# Redesigning a nanobody against a glycosyltransferase 2-like protein

The target is a protein containing a glycosyltransferase 2-like domain. The site on it is a patch of helices and loops bordered by strands, where nonpolar side chains lie among several glutamates.

Target sequence: MPAHHVLICLPTYGEEVHVNFAFSLLDLTHAFTKADVTYELLHVASSQIVRARNFFANYFLNNPKFTHLLFLDTDMKFPPESVIKLLAADKPITGVAYPFRRFNLDRTIASDDTGLSMRDWLEKHADYTFAPIVNADGDIDFRNGFAEARHIGTGVFLAQREAFEVTQPFTECYSPPKQYESMIPSGKFYGFFETIEEDGVYLGEDVSFCLRARQAGLSIWALIDQTVVHYGASEVSGKYLRAMQLSGKVSS

Starting nanobody: EVQLAESGGGLVEPGGSLRLSCAASGRISNIQSMGWGRQAPGKQRELVATIYINGVTHYVDSVKGRFTISRDNAKNTVYLQMNSLKPEDTAVYYCNARNMVSKRGVTESWGQGTQVTVSS

Here is the predicted structure of the unmutated complex.
Amino acid sequence: MPAHHVLICLPTYGEEVHVNFAFSLLDLTHAFTKADVTYELLHVASSQIVRARNFFANYFLNNPKFTHLLFLDTDMKFPPESVIKLLAADKPITGVAYPFRRFNLDRTIASDDTGLSMRDWLEKHADYTFAPIVNADGDIDFRNGFAEARHIGTGVFLAQREAFEVTQPFTECYSPPKQYESMIPSGKFYGFFETIEEDGVYLGEDVSFCLRARQAGLSIWALIDQTVVHYGASEVSGKYLRAMQLSGKVSS
Amino acid sequence: EVQLAESGGGLVEPGGSLRLSCAASGRISNIQSMGWGRQAPGKQRELVATIYINGVTHYVDSVKGRFTISRDNAKNTVYLQMNSLKPEDTAVYYCNARNMVSKRGVTESWGQGTQVTVSS
Repeated sequence: MPAHHVLICLPTYGEEVHVNFAFSLLDLTHAFTKADVTYELLHVASSQIVRARNFFANYFLNNPKFTHLLFLDTDMKFPPESVIKLLAADKPITGVAYPFRRFNLDRTIASDDTGLSMRDWLEKHADYTFAPIVNADGDIDFRNGFAEARHIGTGVFLAQREAFEVTQPFTECYSPPKQYESMIPSGKFYGFFETIEEDGVYLGEDVSFCLRARQAGLSIWALIDQTVVHYGASEVSGKYLRAMQLSGKVSS
Repeated sequence: EVQLAESGGGLVEPGGSLRLSCAASGRISNIQSMGWGRQAPGKQRELVATIYINGVTHYVDSVKGRFTISRDNAKNTVYLQMNSLKPEDTAVYYCNARNMVSKRGVTESWGQGTQVTVSS
């Protein structure tokens, strides 16, 4: 009898995935088979990510056969062994720390950055979807690649059934949106990912869920030693004269 | 406010059992969970067992299978049955309650604590 039955939840915009996500997902299914982990896939095409994540969580609760919920954002390439490590950690809420797909290009190159390759510089200075808990010295404690976090992103995110059951009393209960009614037979739609305002600041749905879960008494853990590629559009703009001026190849 | 009154601590031999009780009074209508934390000398307080209003229970790994939390809703009382006690279970045990203050606000209340000592 397999100990794990995973609901793989794929929110998509326009029912599209990155091709390297598709390869990552195929590799994951092979890794699951090898590890005797069973799974089912469920996708929702929606421009309203909060409603999609709440649907997945409530569908999960209405289907007791699933032991774990796995969110995968379809604009990523991820190592399948990362998910196996999340399962093996056996914690209610885990995820992989990954970079945002936008860089703060206004950052000044510091003196301790000289000698870094551009790849190393970008990795050092990317913003990550992870807010660590730090020790008294201001350092991150980690073991086997895991660090405790105040919140994590949902791009590679694994939750045990317990995570939702424990958090549920701290959520508002609604009727399911009409489009989901037939798939939520309990008639109860809990706002696990409903956004929270904290001190006048709207939090993202991922941060809001994590705050709710921590308020319910759960700890959150991030796998911080894995490489995830986060695909997105970027712009490269330039004025050739400016580039030559910055190189010192053209006077005033 | 919520007032929490613990009882049941004491001295016990390794392998023995104790049952802790915690009665809640005051503003109890917004309690979403009750539980027990413990604090050993020189260590941070850790939650060891929680029971939620929906009946779900949660335990830290070090006590799973040995400790059982239960609730008497009529008396607003939670119990912690502690079996197979080990010297490392020695700590002050504090009753805990989590209240919804607002739609997204939660406050925590703690009791005065009761000493549990496991020694031969």

Both chains are numbered sequentially, without an antibody numbering scheme. All structures and binding effects described here are predicted by computation, and none has been measured.

At the start, the nanobody's CDR2 lies along the target from E162 to F170, CDR1 touches F170, and CDR3 reaches from F170 toward Q215, E194 and I196. Each mutant is compared with the reference, the best design up to that point.

## 1. Y52K

Y52K, in CDR2, scores far below the starting design. The tyrosine packs against the target's V166, F170 and A216 and hydrogen-bonds to the A216 backbone. With lysine there is no reliable model of the complex, perhaps because a flexible, charged chain is a poor substitute for a ring in these nonpolar surroundings.

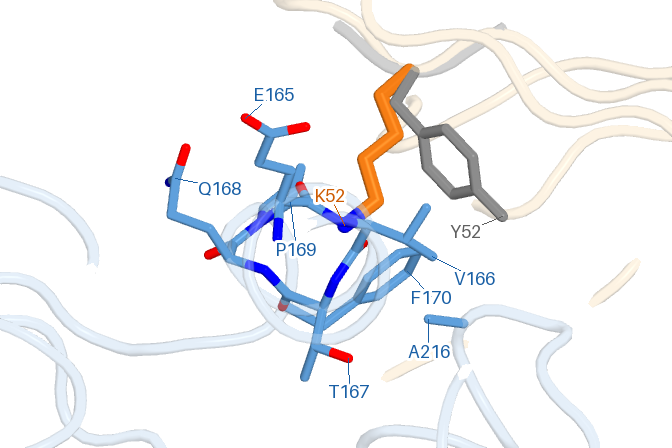
Y52K laid onto the reference pose near target V166, F170 and A216, with the old side chain gray, the new one orange and target residues blue. Each close-up shows one of several predicted models, with close polar atoms joined by dashes; the text goes by what most predictions agree on, which may be fewer bonds.

## 2. I53Y

The neighboring CDR2 mutation I53Y ranks worse than the reference. Tyrosine keeps isoleucine's contact with target P169 and adds a hydrogen bond to Q168, but the nanobody's R98 loses its packing on target A216. The larger ring may shift the fit enough to outweigh the new bond.

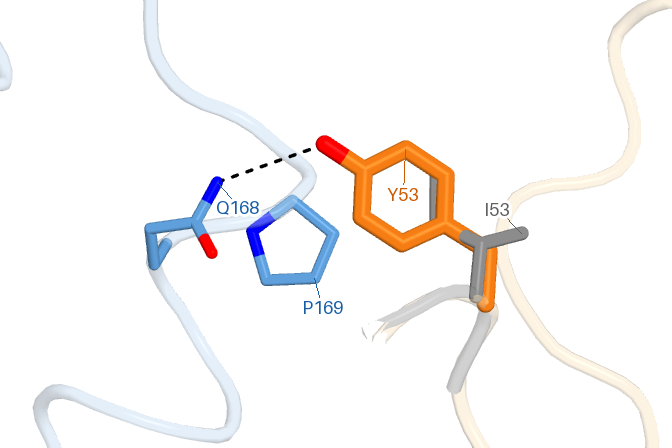
I53Y beside target Q168 and P169.

## 3. Q32K

In CDR1, Q32K is computed to be favorable, and it becomes the reference. Glutamine packs only on target F170, whereas lysine lies against P169 as well. Its long hydrocarbon stem plausibly suits these adjacent rings, and the mutant improves even though the nanobody's R104 leaves target I196.

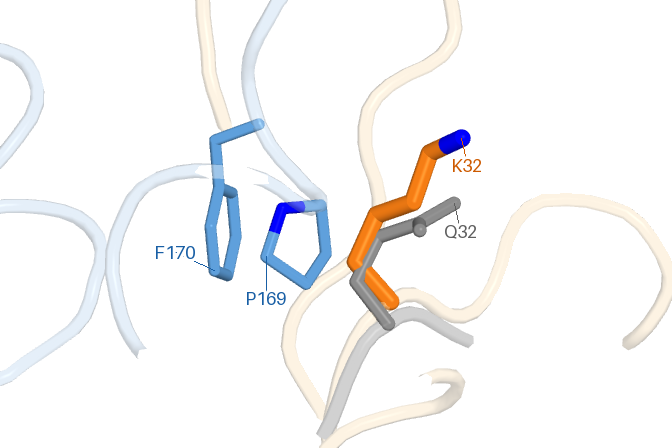
Q32K with target P169 and F170.

## 4. Y52S/K103R/V106E

Y52S/K103R/V106E ranks far worse and yields no dependable pose. In the reference, CDR3's K103 packs on target E172 and forms a salt bridge with E194, while V106 rests on F170 and Q215. Removing the Y52 ring and putting an acid beside F170 are both plausible causes, but their effects cannot be separated from each other or from K103R.

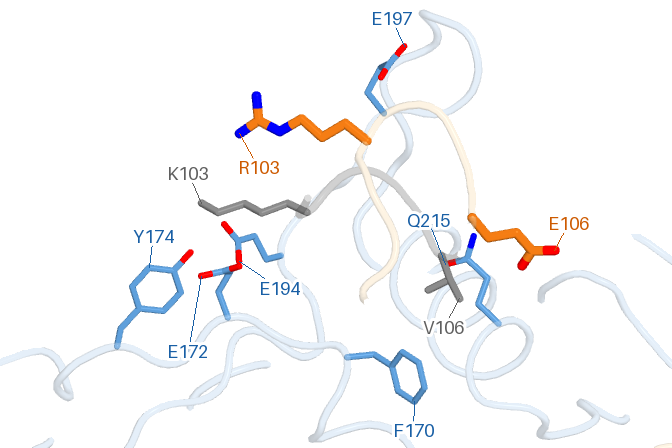
K103R and V106E laid onto the reference pose near target F170, E172, E194 and Q215.

## 5. V106R

On its own, V106R scores below the reference. Arginine still touches target Q215 but gives up F170. Nearby, the nanobody's K103 loses target E172, and R104 loses a salt bridge it makes with E197 in the reference. A compact nonpolar side chain seems to fit here more easily than a long, charged one.

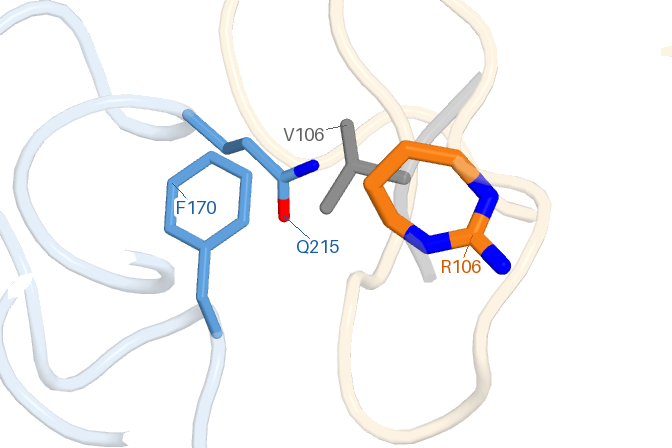
V106R next to target F170 and Q215.

## 6. Y52W

Y52W is computed to be unfavorable. Tryptophan retains target V166 and the hydrogen bond to the A216 backbone, but loses the packing on P169, F170 and A216. Although the nanobody's R104 regains I196, CDR2 loosens: N54 lets go of target Q168 and P169, and H58 loses its hydrogen bond to E162. The larger ring probably sits differently and disturbs its neighbors.

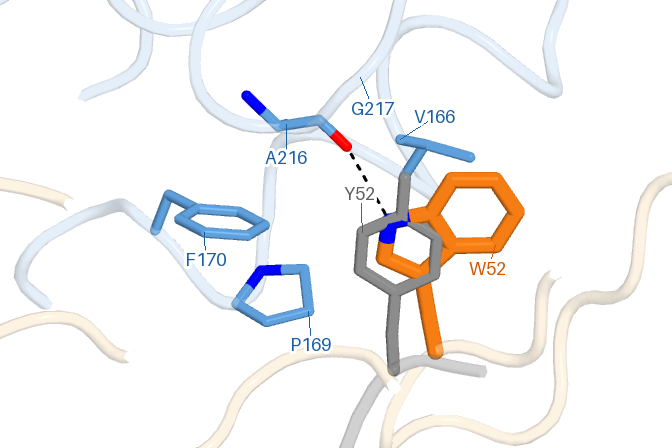
Y52W among target V166, P169, F170 and A216.

## 7. H58Y

H58Y, at the end of CDR2, scores about level with the reference, which is retained. Histidine's hydrogen bond to target E162 gives way to tyrosine packing on P92, E162 and L218, and the salt bridge from nanobody R104 to target E197 disappears. There appears to be room for a larger residue, with the added packing roughly offsetting the polar losses.

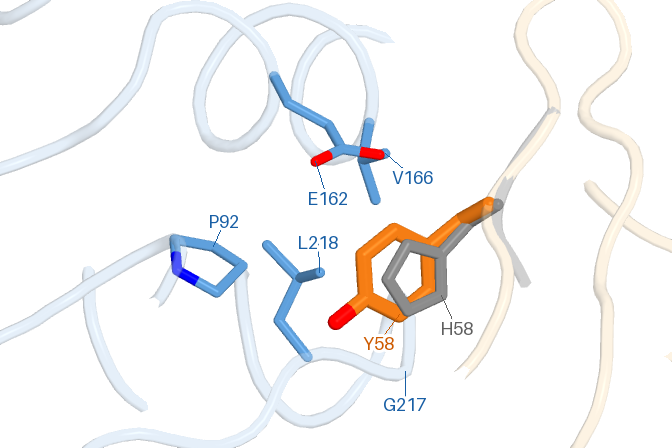
H58Y with target P92, E162 and L218.

## 8. Y52L

With Y52L, the design ranks far worse. The complex cannot be modelled with confidence, so there are no new contacts to inspect. Leucine is nonpolar but has neither tyrosine's flat ring nor a side-chain donor for the backbone of target A216, which suggests that hydrophobicity alone is insufficient.

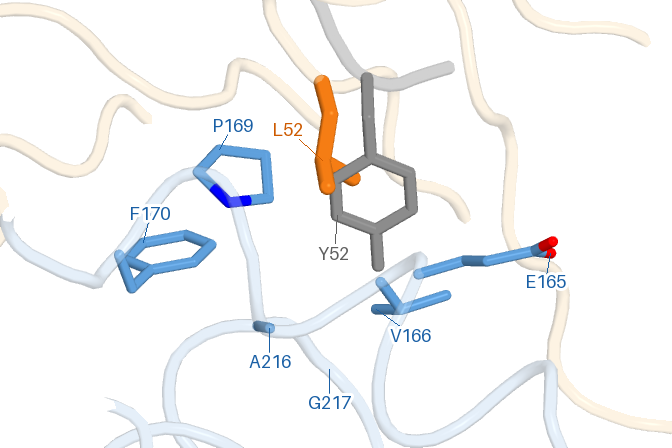
Y52L near target V166, F170 and A216.

## 9. K32D/Y52Q/V106L

The combination K32D/Y52Q/V106L scores far below the reference. All the replaced residues pack on target F170, and the mutant has no trustworthy pose. Given the earlier mutants, losing Y52 could be enough, although a short aspartate at 32 or a larger leucine at 106 may contribute.

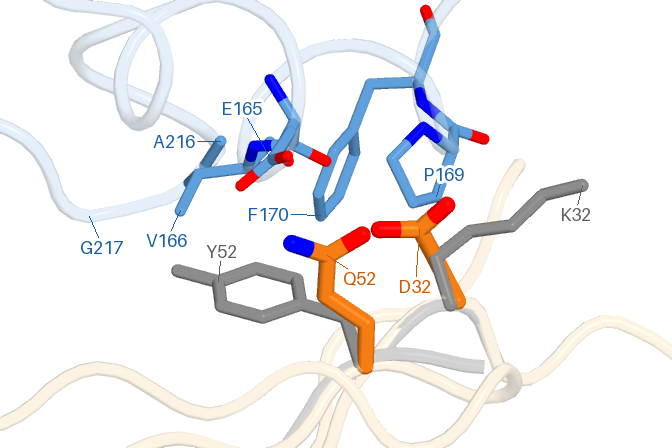
Y52Q and K32D laid onto the reference pose near target V166, P169, F170 and A216.

## 10. K103L

K103L ranks worse than the reference. Leucine preserves the packing on target E172 but cannot form lysine's salt bridge with E194. With no other contact changing, the likely cost is the loss of a positive charge on this acidic part of the surface.

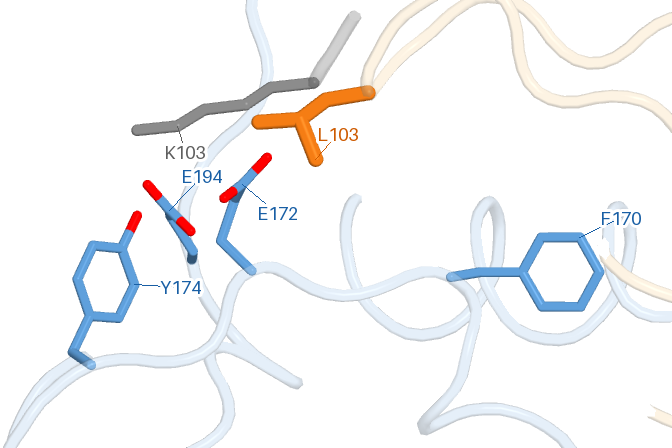
K103L beside target E172 and E194.

## 11. R98F

R98F, near the start of CDR3, is computed to be strongly unfavorable. Arginine packs on target F170 and A216 and hydrogen-bonds to the Q215 backbone, while phenylalanine keeps only F170. Exposed backbone carbonyls at the end of a helix are good partners for a guanidinium group, and a phenyl ring's inability to bond with them probably explains much of the drop.

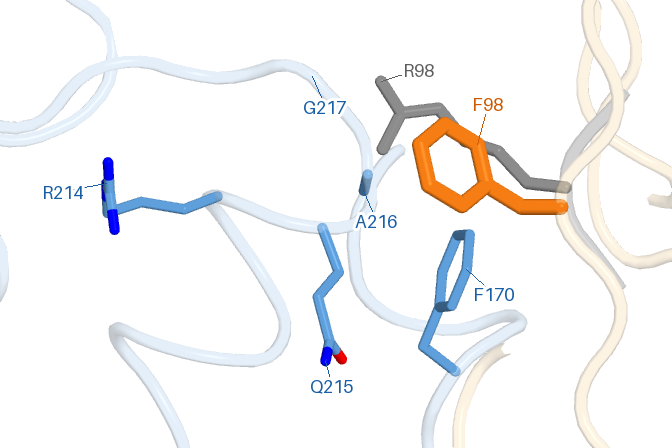
R98F with target F170, Q215 and A216.

## 12. Y52M

Y52M scores far below the reference. Methionine holds on to target V166 alone, losing P169, F170, A216 and the backbone hydrogen bond, and the nanobody's R98 also slips off A216. New contacts from nanobody V56, H58 and D61 to target V166, L218 and K91, respectively, do not compensate. The series suggests that position 52 needs both a ring and a donor, with tyrosine supplying them in the most suitable shape.

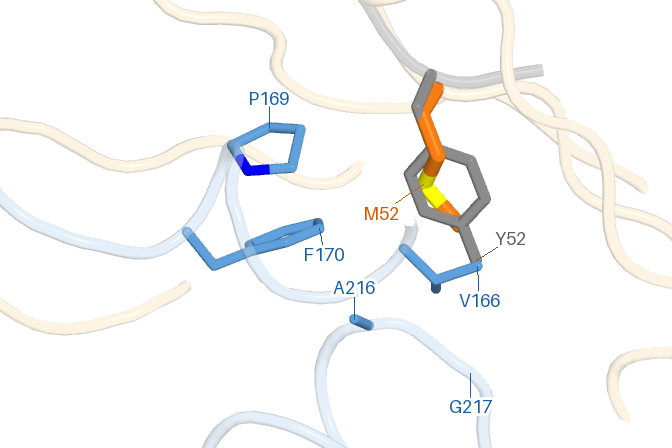
Y52M among target V166, P169, F170 and A216.

## 13. S33Q

The CDR1 mutation S33Q ranks about the same and is not carried forward. Serine only grazes target F170, and glutamine just brushes F170, Q215 and A216. Elsewhere, nanobody K32 and S102 gain hydrogen bonds to the target's P169 backbone and E198, and R104 reaches I196. Meanwhile R98 stops packing on target F170 and A216, and K103 leaves E172, so gains and losses seem to cancel.

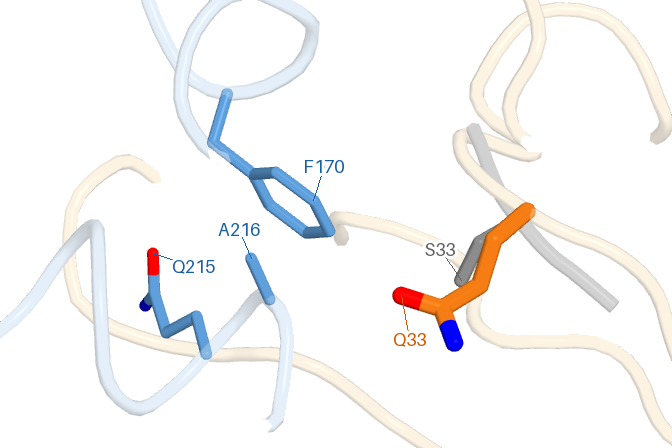
S33Q near target F170, Q215 and A216.

## 14. R104I

R104I, in CDR3, scores above the reference and replaces it, with K32 retained. Arginine packs on target E197 and pairs with its charge. Isoleucine instead settles against I196, E198 and V201, and its backbone hydrogen-bonds to Q215. The neighboring K103 leaves target E172 and gains a bond from its own backbone to R212. Covering this nonpolar patch, with the loop's main chain held against the target, is apparently worth more than the salt bridge.

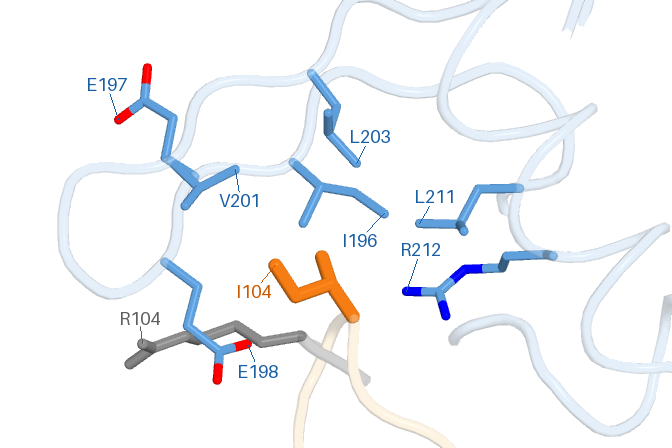
R104I with target I196, E197, E198 and V201.

## 15. S33A/I104Y/V106A

S33A/I104Y/V106A is computed to be unfavorable. The alanines largely preserve their predecessors' contacts. Tyrosine keeps target I196 and hydrogen-bonds to E194, but loses E198, V201 and the main-chain bond to Q215. Nanobody K103 also loses its bond to target R212, and R98 a bond to the A216 backbone. These changes point toward position 104, though no single mutant tests that reading.

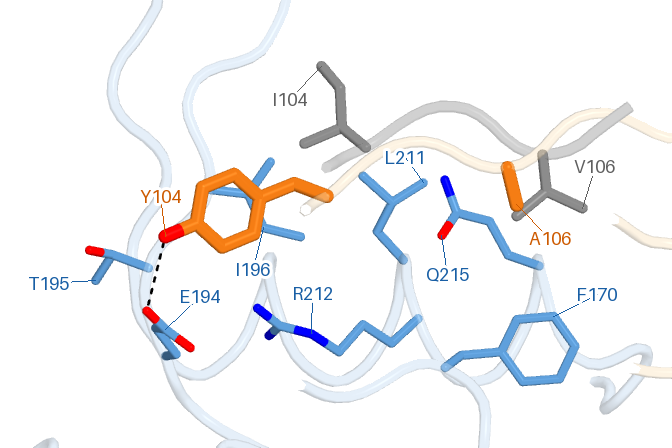
I104Y and V106A near target F170, E194, I196 and Q215.

## 16. H58R/M100Q/K103R

H58R/M100Q/K103R ranks better and becomes the reference. Where histidine only hydrogen-bonds to target E162, R58 forms a salt bridge with it, packs on E162, V166 and L218, and bonds to the G217 backbone. Q100 keeps methionine's packing on target F170 and adds a hydrogen bond to that residue's backbone.

R103 pairs with target E194 and packs on I196, keeping the main-chain bond to E198 while giving up the E198 packing and the bond to R212. The nanobody's I104 also gains target L211. Each new side chain combines packing with a polar interaction, but the improvement can only be credited to the set.

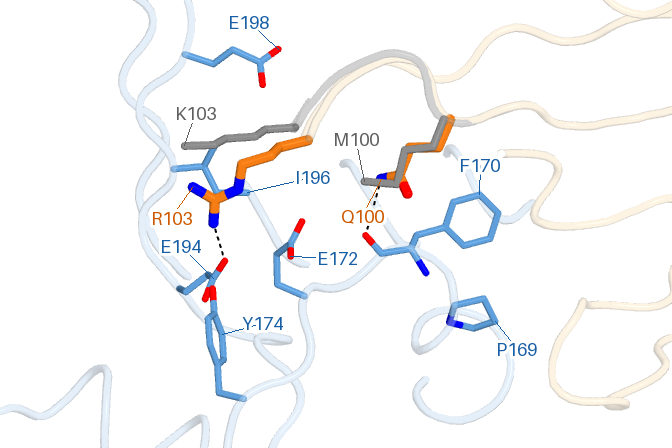
K103R and M100Q with target F170, E194, I196 and E198.

## What the target wants from a binder

The best design carries Q32K/H58R/M100Q/K103R/R104I. It is predicted to rank far better than the starting nanobody, and its interface is modelled with confidence.

Final nanobody: EVQLAESGGGLVEPGGSLRLSCAASGRISNIKSMGWGRQAPGKQRELVATIYINGVTRYVDSVKGRFTISRDNAKNTVYLQMNSLKPEDTAVYYCNARNQVSRIGVTESWGQGTQVTVSS

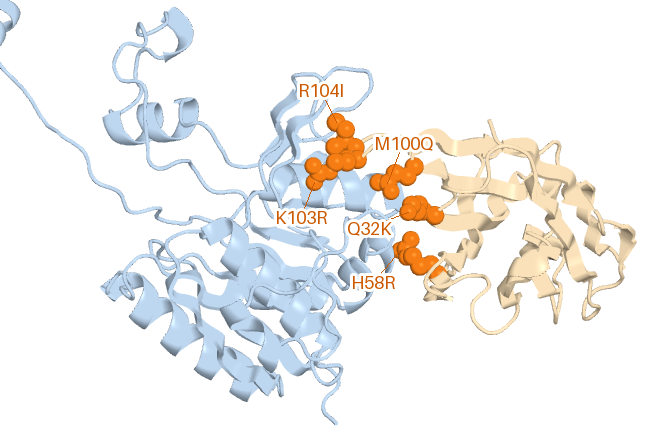
The final complex, with the target pale blue, the nanobody pale orange and the side chains that differ from the start as orange spheres.

The predictions favor a binder that surrounds target F170 and hydrogen-bonds to the backbone at Q215 and A216. The nanobody's Y52 and R98 do both and appear to carry the interface. Around them, the models prefer lysine at 32 against target P169 and F170, and compact nonpolar residues at 53 and 106. At 104 they favor isoleucine, which in the final complex packs on target I196, E198, L203 and L211.

Toward the acidic edges, the predictions favor a positive side chain at nanobody position 103, near target E194. The best design uses arginine there and at 58, facing E162, together with glutamine at 100, though these are supported only as a group. The changes to avoid are replacing Y52, removing the hydrogen-bonding group at 98, making 103 nonpolar, and placing a bulky ring at 53 or a long, charged side chain at 106.